# Shaping a minibinder against aminoglycoside N6'-acetyltransferase

The surface that the binder covered on its target, aminoglycoside N6'-acetyltransferase, combined a patch of leucines and isoleucines with exposed backbone groups and charged side chains. The binder was a helical miniprotein of 72 residues.

Target sequence: MIKLESFKKSDFKQLINWINSEEFLIQWSGNAFTFPLDEQQLEKYIESANTLAFKVVDEETSDVIGHISLGQIDNINKSARIGKVLVGNTKMRGRSIGKHMMKAVLHIAFDELKLHRVTLGVYDFNTSAISCYEKIGFVKEGLLRESKRVGETYWNLWEMSMLEYEWKK

Starting binder sequence: QDFSNLILTPEEEKALEELTKALEEEREEAKKTPPSAERERHKRIAEDLHFDVMFLLLFAKQNRDIAEDRKQ

In silico complex, binder last:
């Protein structure tokens, strides 16, 4: 199984190595970083307010195998946003790692913080992630058409959400 | 998240003590209050305080982990 641990400086080089193209950086983080990803940008990221950044650890091997964040934590509206979702090794993708890490961060959001609403964004061509999120219980709210310029084209972003009374442990 | 080995700063300890006390008080007032708008207000205040407690703990843990890592 997996666990979430604090993302910190000793984890930076591995993440940088995983994010080895501008398109992947954009898929992973949207507008949060500029390519190439570097330690200065990640220092600012881990010190940012209202964000909890996690590495994903395989409990059997103790290997760091991914990343996920809970950001835009809003105590007035009781909401937050999942982002920067990454399974770092393609060999791990067939083991439902993405589903488990999403559920782990939802546990923090809904069960520990008692938030009301959690959102995420996912580019429309990432059909496997969309299917995974829908099976977990996320609902599409709207497509932000051509909201991200990537080279000579534009990408579309699905906004998805889950409410606390839809969350099943 | 496991907070059992978390070491808080004096400021964090004081804030946690005050928040926890306020949370317990609001939960007790909600229990004493019959179903009403007043009881729902106590419950809502308790939810806000619960968030503050958990957020304090989660961020304190993150800050301690980052600081410990930087020493190495």
């Amino acid at each position: 199984m997996i666990k979430l641990e604090s993302f910190k400086k000793s984890d930076f080089k591995q993440l940088i190595n995983w994010i080895n193209s501008e398109e992947f950086l954009i898929q992973w983080s949207g507008n949060a970083f500029t390519f190439p990803l570097d330690e200065q940008q990640l220092e600012k990221y881990i010190e940012s307010a209202n964000t909890l950044a996690f590495k994903v650890v395989d409990e059997e091997t103790s290997d760091v195998i991914g990343h996920i964040s809970l950001g835009q934590i809003d105590n007035i509206n009781k909401s937050a946003r999942i982002g920067k979702v990454l399974v770092g090794n393609t060999k791990m993708r067939g083991r439902s790692i993405g589903k488990h890490m999403m559920k782990a961060v939802l546990h923090i959001a809904f069960d520990e913080l008692k938030l009301h609403r959690v959102t995420l964004g996912v580019y429309d061509f990432n059909t496997s992630a969309i299917s995974c999120y829908e099976k977990i219980g996320f609902v599409k709210e709207g497509l932000l058409r051509e909201s991200k310029r990537v080279g000579e084209t534009y990408w579309n972003l699905w906004e998805m959400s889950m409410l606390e009374y839809e969350w099943k442990k | 998240q496991d907070f059992s080995n978390l070491i808080l700063t004096p400021e964090e300890e004081k804030a946690l003590e005050e928040l926890t006390k306020a949370l317990e008080e609001e939960r007790e007032e909600a229990k004493k209050t019959p179903p009403s708008a007043e009881r729902e207000r106590h419950k809502r205040i308790a939810e806000d305080l619960h968030f503050d407690v958990m957020f304090l703990l989660l961020f304190a843990k993150q800050n301690r982990d980052i600081a410990e890592d930087r020493k190495q």

All structures and binding effects described here were computed, not measured in a laboratory.

At the start, the binder engaged the target through its second helix and its first residue. Each design mutated the best binder so far, called the baseline, and only improvements were carried forward.

## 1. Leu6 to Val

Mutating Leu6 to Val gave what was predicted to be a worse binder. Leu6 lay in a loop with no lasting target contact, and the mutant could not be placed reliably, so contacts did not explain the loss.

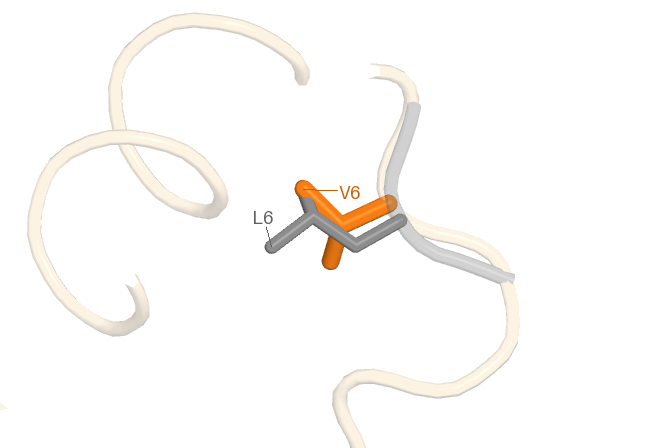
Leu6 to Val, with the old side chain gray and the new one orange; target residues, blue in close-ups, are too distant to appear here. These views use one predicted model apiece and draw its polar contacts as dashes; the discussion ignores those that don't recur across predictions.

## 2. Asp48 to Glu

Swapped into the baseline, Asp48 to Glu boosted predicted binding and was kept. Asp48, on the second helix, had formed a salt bridge with target Lys78. Glutamate carried the same charge on a longer side chain but only grazed that lysine, while binder Phe55 lost its contact with target Leu113. These lost contacts left the gain unexplained.

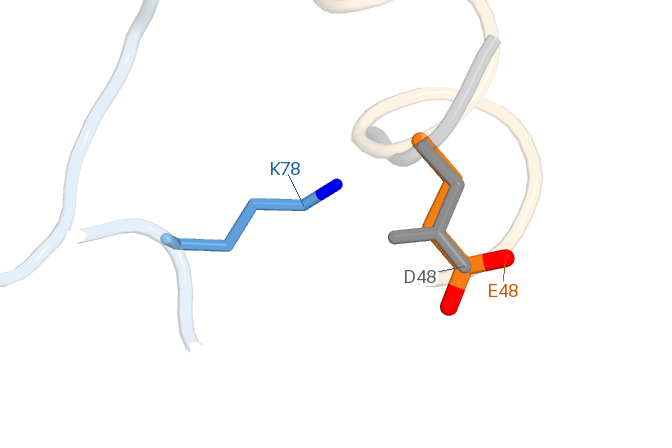
Asp48 to Glu beside target Lys78.

## 3. Phe51 to Leu

Phe51 to Leu left modelled affinity far lower. The ring, on the second helix, had rested against target Ile73, Asn75, Leu113 and Leu115, and the mutant had no dependable binding position. In this baseline, the smaller leucine may have covered that largely nonpolar patch too poorly.

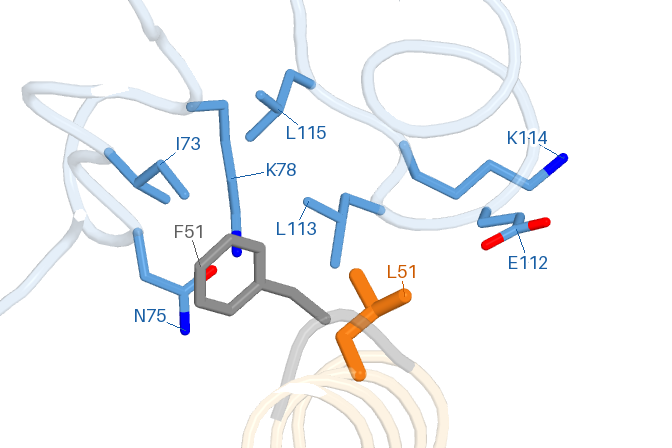
Phe51 to Leu among target Ile73, Asn75, Lys78, Leu113 and Leu115.

## 4. Asp69 to Gln

Our calculations indicated that Asp69 to Gln strongly disfavored complex formation. Near the end of the second helix, Asp69 had lain against target Lys8 and Ser10, hydrogen bonding to the backbone of Lys9 and Ser10 and to the serine side chain. No convincing complex emerged with glutamine. A short carboxylate suits clustered backbone amides and hydroxyls, which a longer, neutral group probably matched less well.

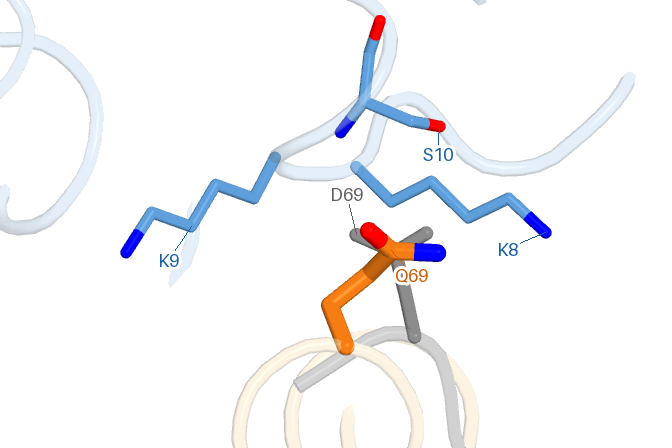
Asp69 to Gln beside target Lys8, Lys9 and Ser10.

## 5. Arg70 to Lys

With Arg70 to Lys, predicted affinity went down. Arg70, also on the second helix, had formed salt bridges with target Glu43 and Glu47, whereas lysine held no stable contact. Positive charge alone seemed insufficient, perhaps because arginine's longer reach and broad tip were needed to span the glutamates.

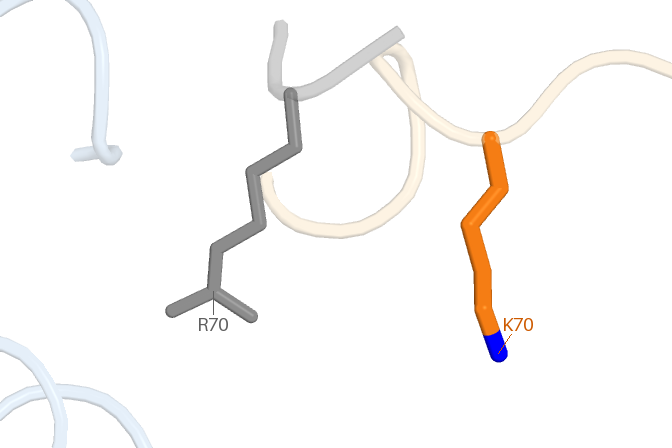
Arg70 to Lys, with the old binder overlaid on the new pose and no target residue near enough to draw.

## 6. Arg27 to Leu, His50 to Phe and Phe51 to Leu

Combining Arg27 to Leu, His50 to Phe and Phe51 to Leu gave a binder predicted to be far worse. Arg27, on the first helix, had no persistent target contact. His50, on the second, had hydrogen bonded to the backbone of target Glu112 and touched Lys114, next to the patch under binder Phe51. The mutant's placement was uncertain. Leu51 had been costly alone, so the effects of the other mutations remained unclear.

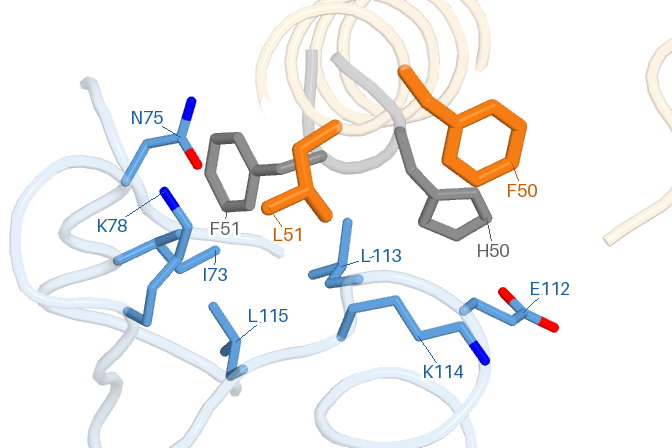
Phe51 to Leu and His50 to Phe near target Ile73, Asn75 and Glu112 through Leu115.

## 7. Gln62 to Trp

Introduced into the baseline, Gln62 to Trp severely impaired predicted binding. From the second helix, Gln62 had hydrogen bonded to the backbone of target Thr51 and Ala53 while lying against Leu52. The mutant yielded no trustworthy complex. A bulky indole probably could not reproduce the amide's bonds to this strand.

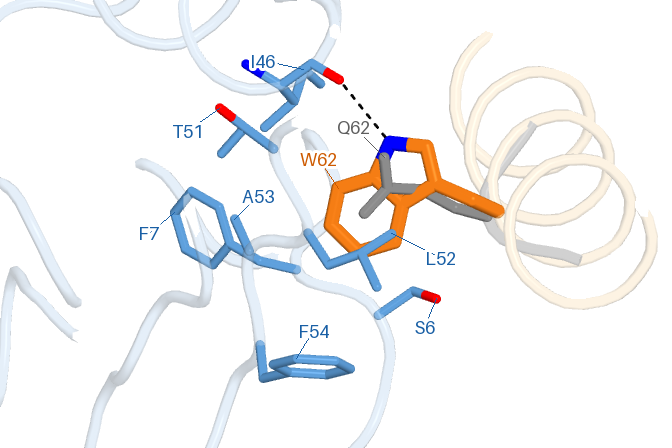
Gln62 to Trp near target Ser6, Ile46 and Thr51 through Phe54.

## 8. Phe51 to Tyr, Asp69 to Leu and Arg70 to Gly

Together, Phe51 to Tyr, Asp69 to Leu and Arg70 to Gly left computed affinity much lower, with the binding geometry unresolved. Tyrosine added a hydroxyl at a mostly nonpolar patch, leucine lacked aspartate's hydrogen bonding group, and glycine could not bridge target Glu43 and Glu47. Any of these could have contributed.

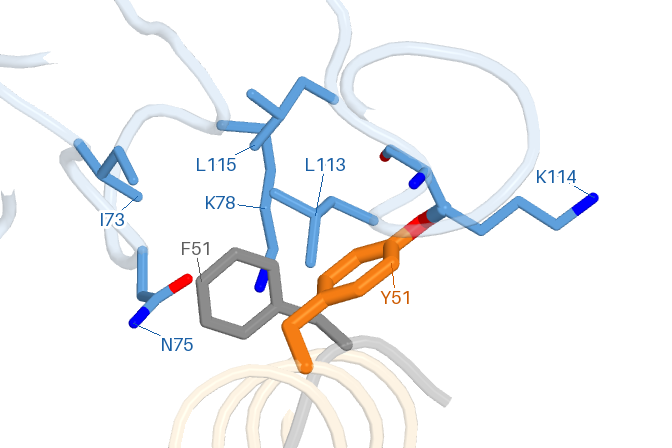
Phe51 to Tyr among target Ile73, Asn75, Leu113 and Leu115.

## 9. Asp65 to Tyr

The calculations indicated that Asp65 to Tyr heavily disfavored the complex. Asp65, on the second helix, had touched and hydrogen bonded to target Ser6. The tyrosine variant could not be positioned with confidence, possibly because a large ring fitted poorly where a short polar group had met the serine.

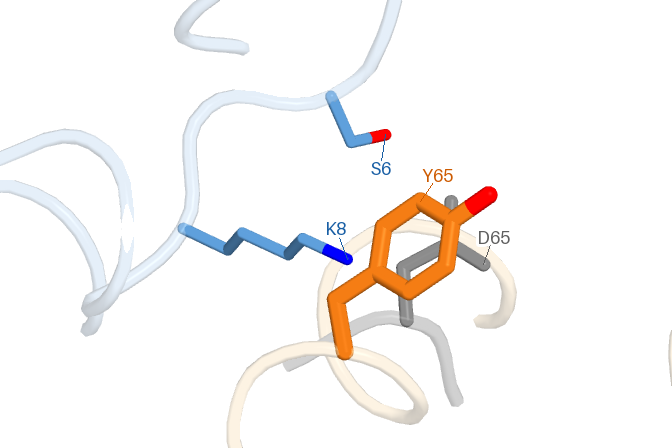
Asp65 to Tyr beside target Ser6 and Lys8.

## 10. His50 to Phe

With His50 to Phe alone, predicted affinity dropped sharply. Phenylalanine still leaned on target Lys114 but could not hydrogen bond to the Glu112 backbone. Binder Asp52 gained a hydrogen bond to target Asn75, and binder Phe55 regained target Leu113. In this baseline, those gains apparently did not offset the loss of histidine's bond.

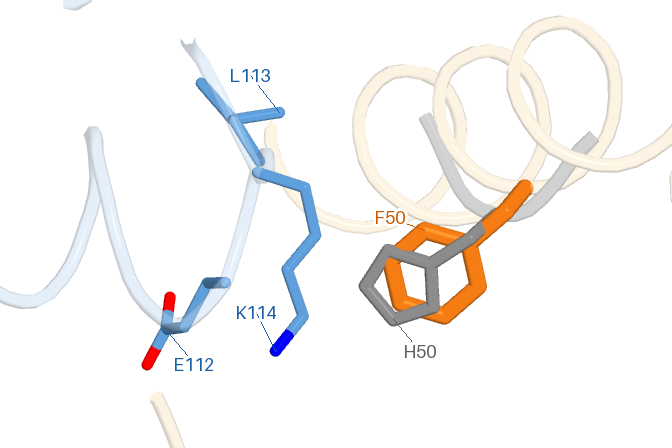
His50 to Phe beside target Glu112, Leu113 and Lys114.

## 11. Gln1 to Asn

Gln1 to Asn was expected to make a worse binder. The terminal glutamine had touched target Ile108 and Glu112, bonding to the latter through its own backbone. Asparagine made a hydrogen bond to Glu112 but lost the packing, perhaps for lack of reach. Farther away, binder Phe59 came off target Asn50, Thr51 and Leu52.

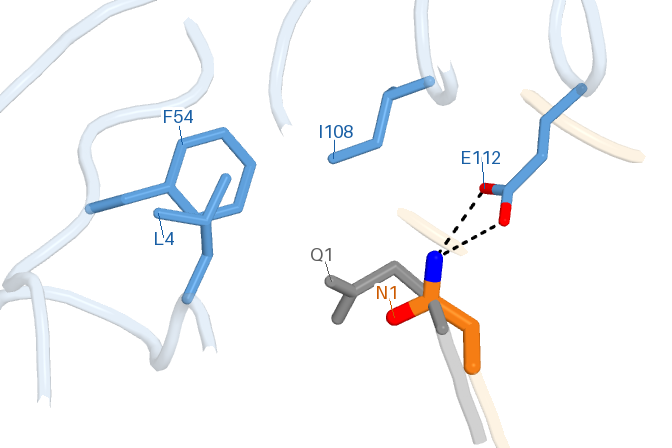
Gln1 to Asn near target Leu4, Phe54, Ile108 and Glu112.

## 12. Glu48 to Asp, Leu58 to Tyr and Asp65 to Asn

Swapped in together, Glu48 to Asp, Leu58 to Tyr and Asp65 to Asn impaired modelled binding. Asp48 restored the salt bridge to target Lys78. On the second helix, Leu58 had touched target Leu52 and Leu113, whereas tyrosine reached Leu52, Phe54, Ile108 and Glu112, hydrogen bonding to the last. Binder Gln1 left target Ile108 and Glu112 for the backbone of target Leu4, and Asn65 traded the bond to target Ser6 for contact with Lys8. Although the design undid an earlier gain, no single mutation could be blamed.

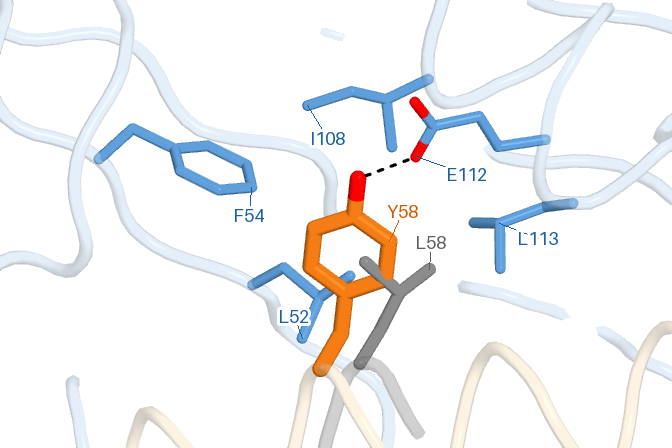
Leu58 to Tyr among target Leu52, Phe54, Ile108, Glu112 and Leu113.

## 13. Gln62 to Val

Gln62 to Val left predicted affinity far lower. Valine only brushed target Ser6 and Leu52, and its side chain could not bond to the backbone of Thr51 or Ala53. Among other shifts, binder Gln1 lost part of its hold. Both large and small replacements had now fared badly, suggesting that glutamine's hydrogen bonding mattered.

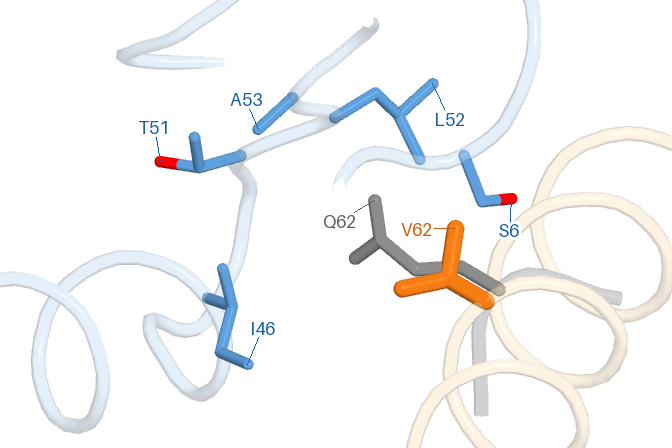
Gln62 to Val near target Ser6, Thr51, Leu52 and Ala53.

## 14. Phe51 to Ile, Asp65 to Glu and Asp69 to Glu

Our calculations indicated that Phe51 to Ile, Asp65 to Glu and Asp69 to Glu jointly disfavored binding by a wide margin. No reliable arrangement was found. The glutamates preserved charge but may have overshot target Ser6 and Ser10, while isoleucine removed the ring from the nonpolar patch. These effects could not be separated.

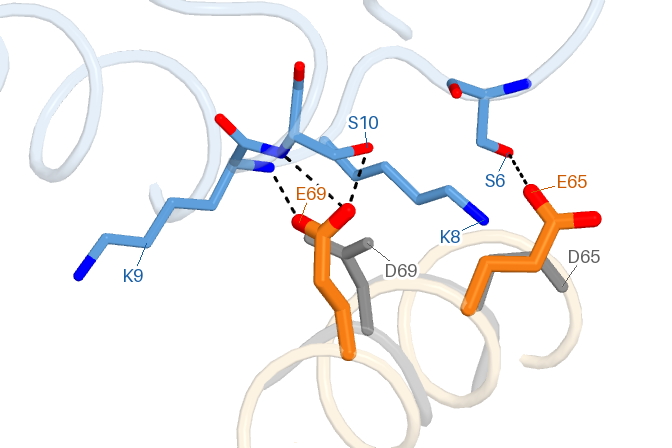
Asp69 to Glu and Asp65 to Glu beside target Ser6, Lys8, Lys9 and Ser10.

## 15. Arg70 to Glu

With Arg70 to Glu, computed affinity fell steeply. The salt bridges to target Glu43 and Glu47 vanished, and glutamate found no lasting partner. Repulsion between like charges could explain why this cost more than lysine had.

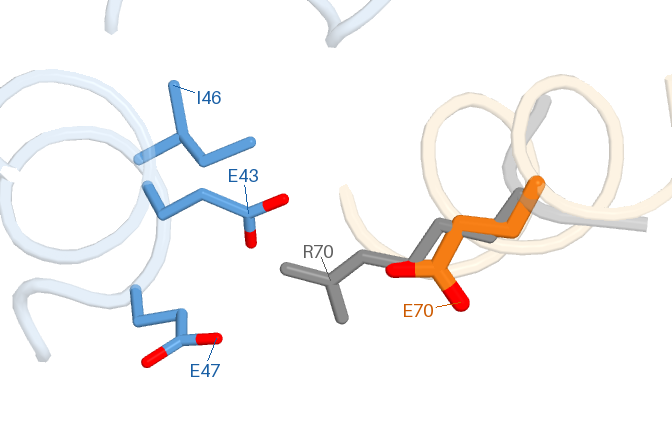
Arg70 to Glu near target Glu43, Ile46 and Glu47.

## 16. Glu17 to Gln, Phe51 to Leu and Phe59 to Lys

Combining Glu17 to Gln, Phe51 to Leu and Phe59 to Lys gave a binder predicted to be better, and all three joined Glu48 in the baseline. Position 17, on the first helix, had no stable target contact before or after. Leu51 touched target Asn75, Lys78 and Leu115, giving up Ile73 and Leu113. On the second helix, Phe59 had rested on target Asn50, Thr51 and Leu52. Lysine retained Leu52 and hydrogen bonded to the backbone of Ser48 and Thr51, as suits a hydrocarbon stem with an amino tip.

Elsewhere, binder Glu47 gained a salt bridge to target Lys78 and binder Asp52 bonded to target Asn75, while binder Gln1 and Gln62 lost some contacts. Leu51 had been very harmful alone, so its companions apparently compensated for it or changed its fit.

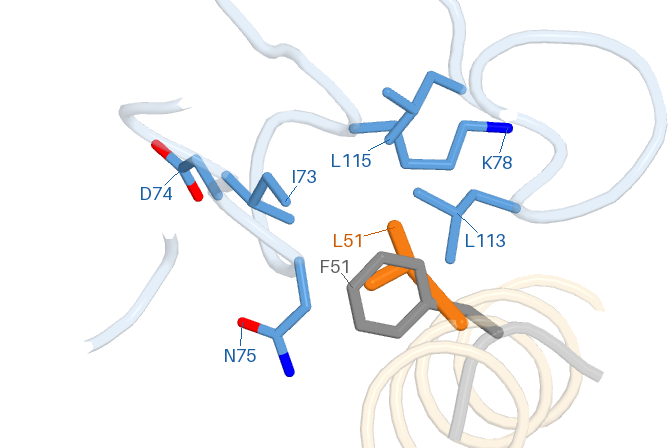
Phe51 to Leu among target Ile73, Asn75, Lys78, Leu113 and Leu115.

## 17. Leu58 to Phe

Swapped into the new baseline, Leu58 to Phe scarcely altered predicted binding and was not kept. The ring retained target Leu52 and Leu113 and added Ile108 and Glu112, while binder Leu51 gained target Leu113. Broader contact brought no clear benefit.

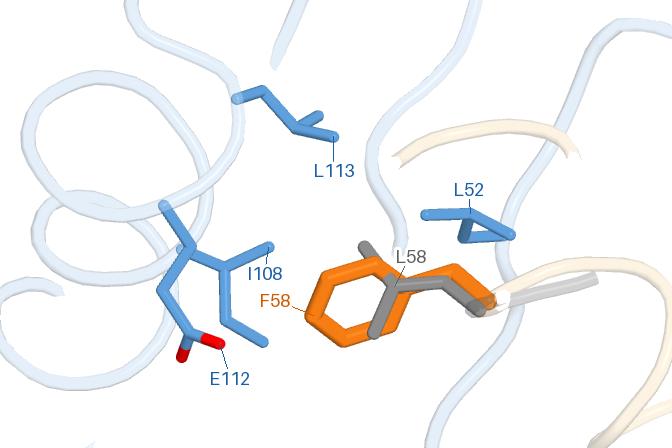
Leu58 to Phe among target Leu52, Ile108, Glu112 and Leu113.

## 18. His50 to Phe

His50 to Phe, made on this baseline, left modelled affinity higher and was kept. As in design 10, the ring stayed against target Lys114 and lost the bond to the Glu112 backbone. This time binder Glu48 gained contact with target Ile76, and binder Phe55 with target Ala49. The local contacts did not explain the reversal, though the mutations of design 16 may have seated the helix so that histidine's bond was dispensable.

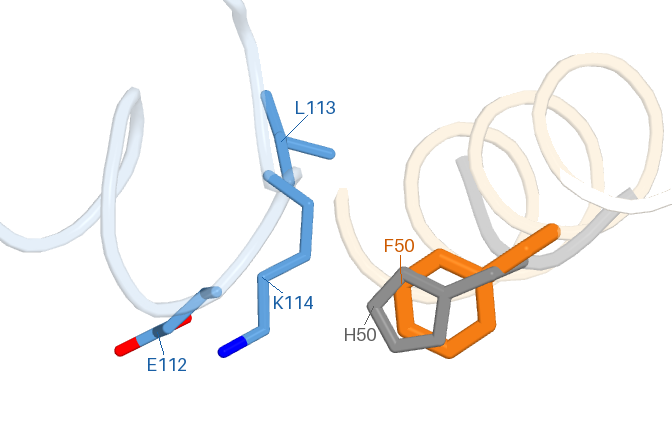
His50 to Phe beside target Glu112, Leu113 and Lys114.

## What this target wanted from a binder

Design 18 was the best overall and was predicted to bind far better than the start, with a confidently modelled interface. It carried Glu17 to Gln, Asp48 to Glu, His50 to Phe, Phe51 to Leu and Phe59 to Lys.

Final binder sequence: QDFSNLILTPEEEKALQELTKALEEEREEAKKTPPSAERERHKRIAEELFLDVMFLLLKAKQNRDIAEDRKQ

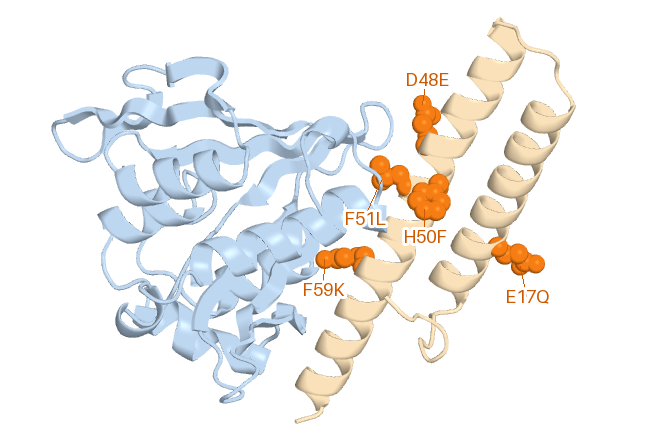
The final complex, with the target pale blue, the binder pale orange and side chains that differ from the start as orange spheres.

The predictions favored precisely fitted polar groups along the binder's second helix: Gln62 for the backbone of target Ala53, Asp65 for target Ser6, Asp69 for target Lys9 and Ser10, and Arg70 for target Glu43 and Glu47. Every design that changed these fared worse. The clearest choices to avoid were tryptophan or valine at 62, tyrosine at 65, glutamine at 69, and lysine or especially glutamate at 70.

Nonpolar binder residues Phe55 and Leu58 covered target Leu52, Ile73 and Leu113, and a larger side chain at 58 offered no clear predicted advantage. Glutamate was preferred to aspartate at 48. Leu51, against target Asn75, Lys78 and Leu115, was favored only alongside Gln17 and the backbone-bonding Lys59, and Phe50, against target Lys114, only once that trio was present. The predictions thus favored choosing these positions together, and retesting a rejected mutation after its surroundings had changed.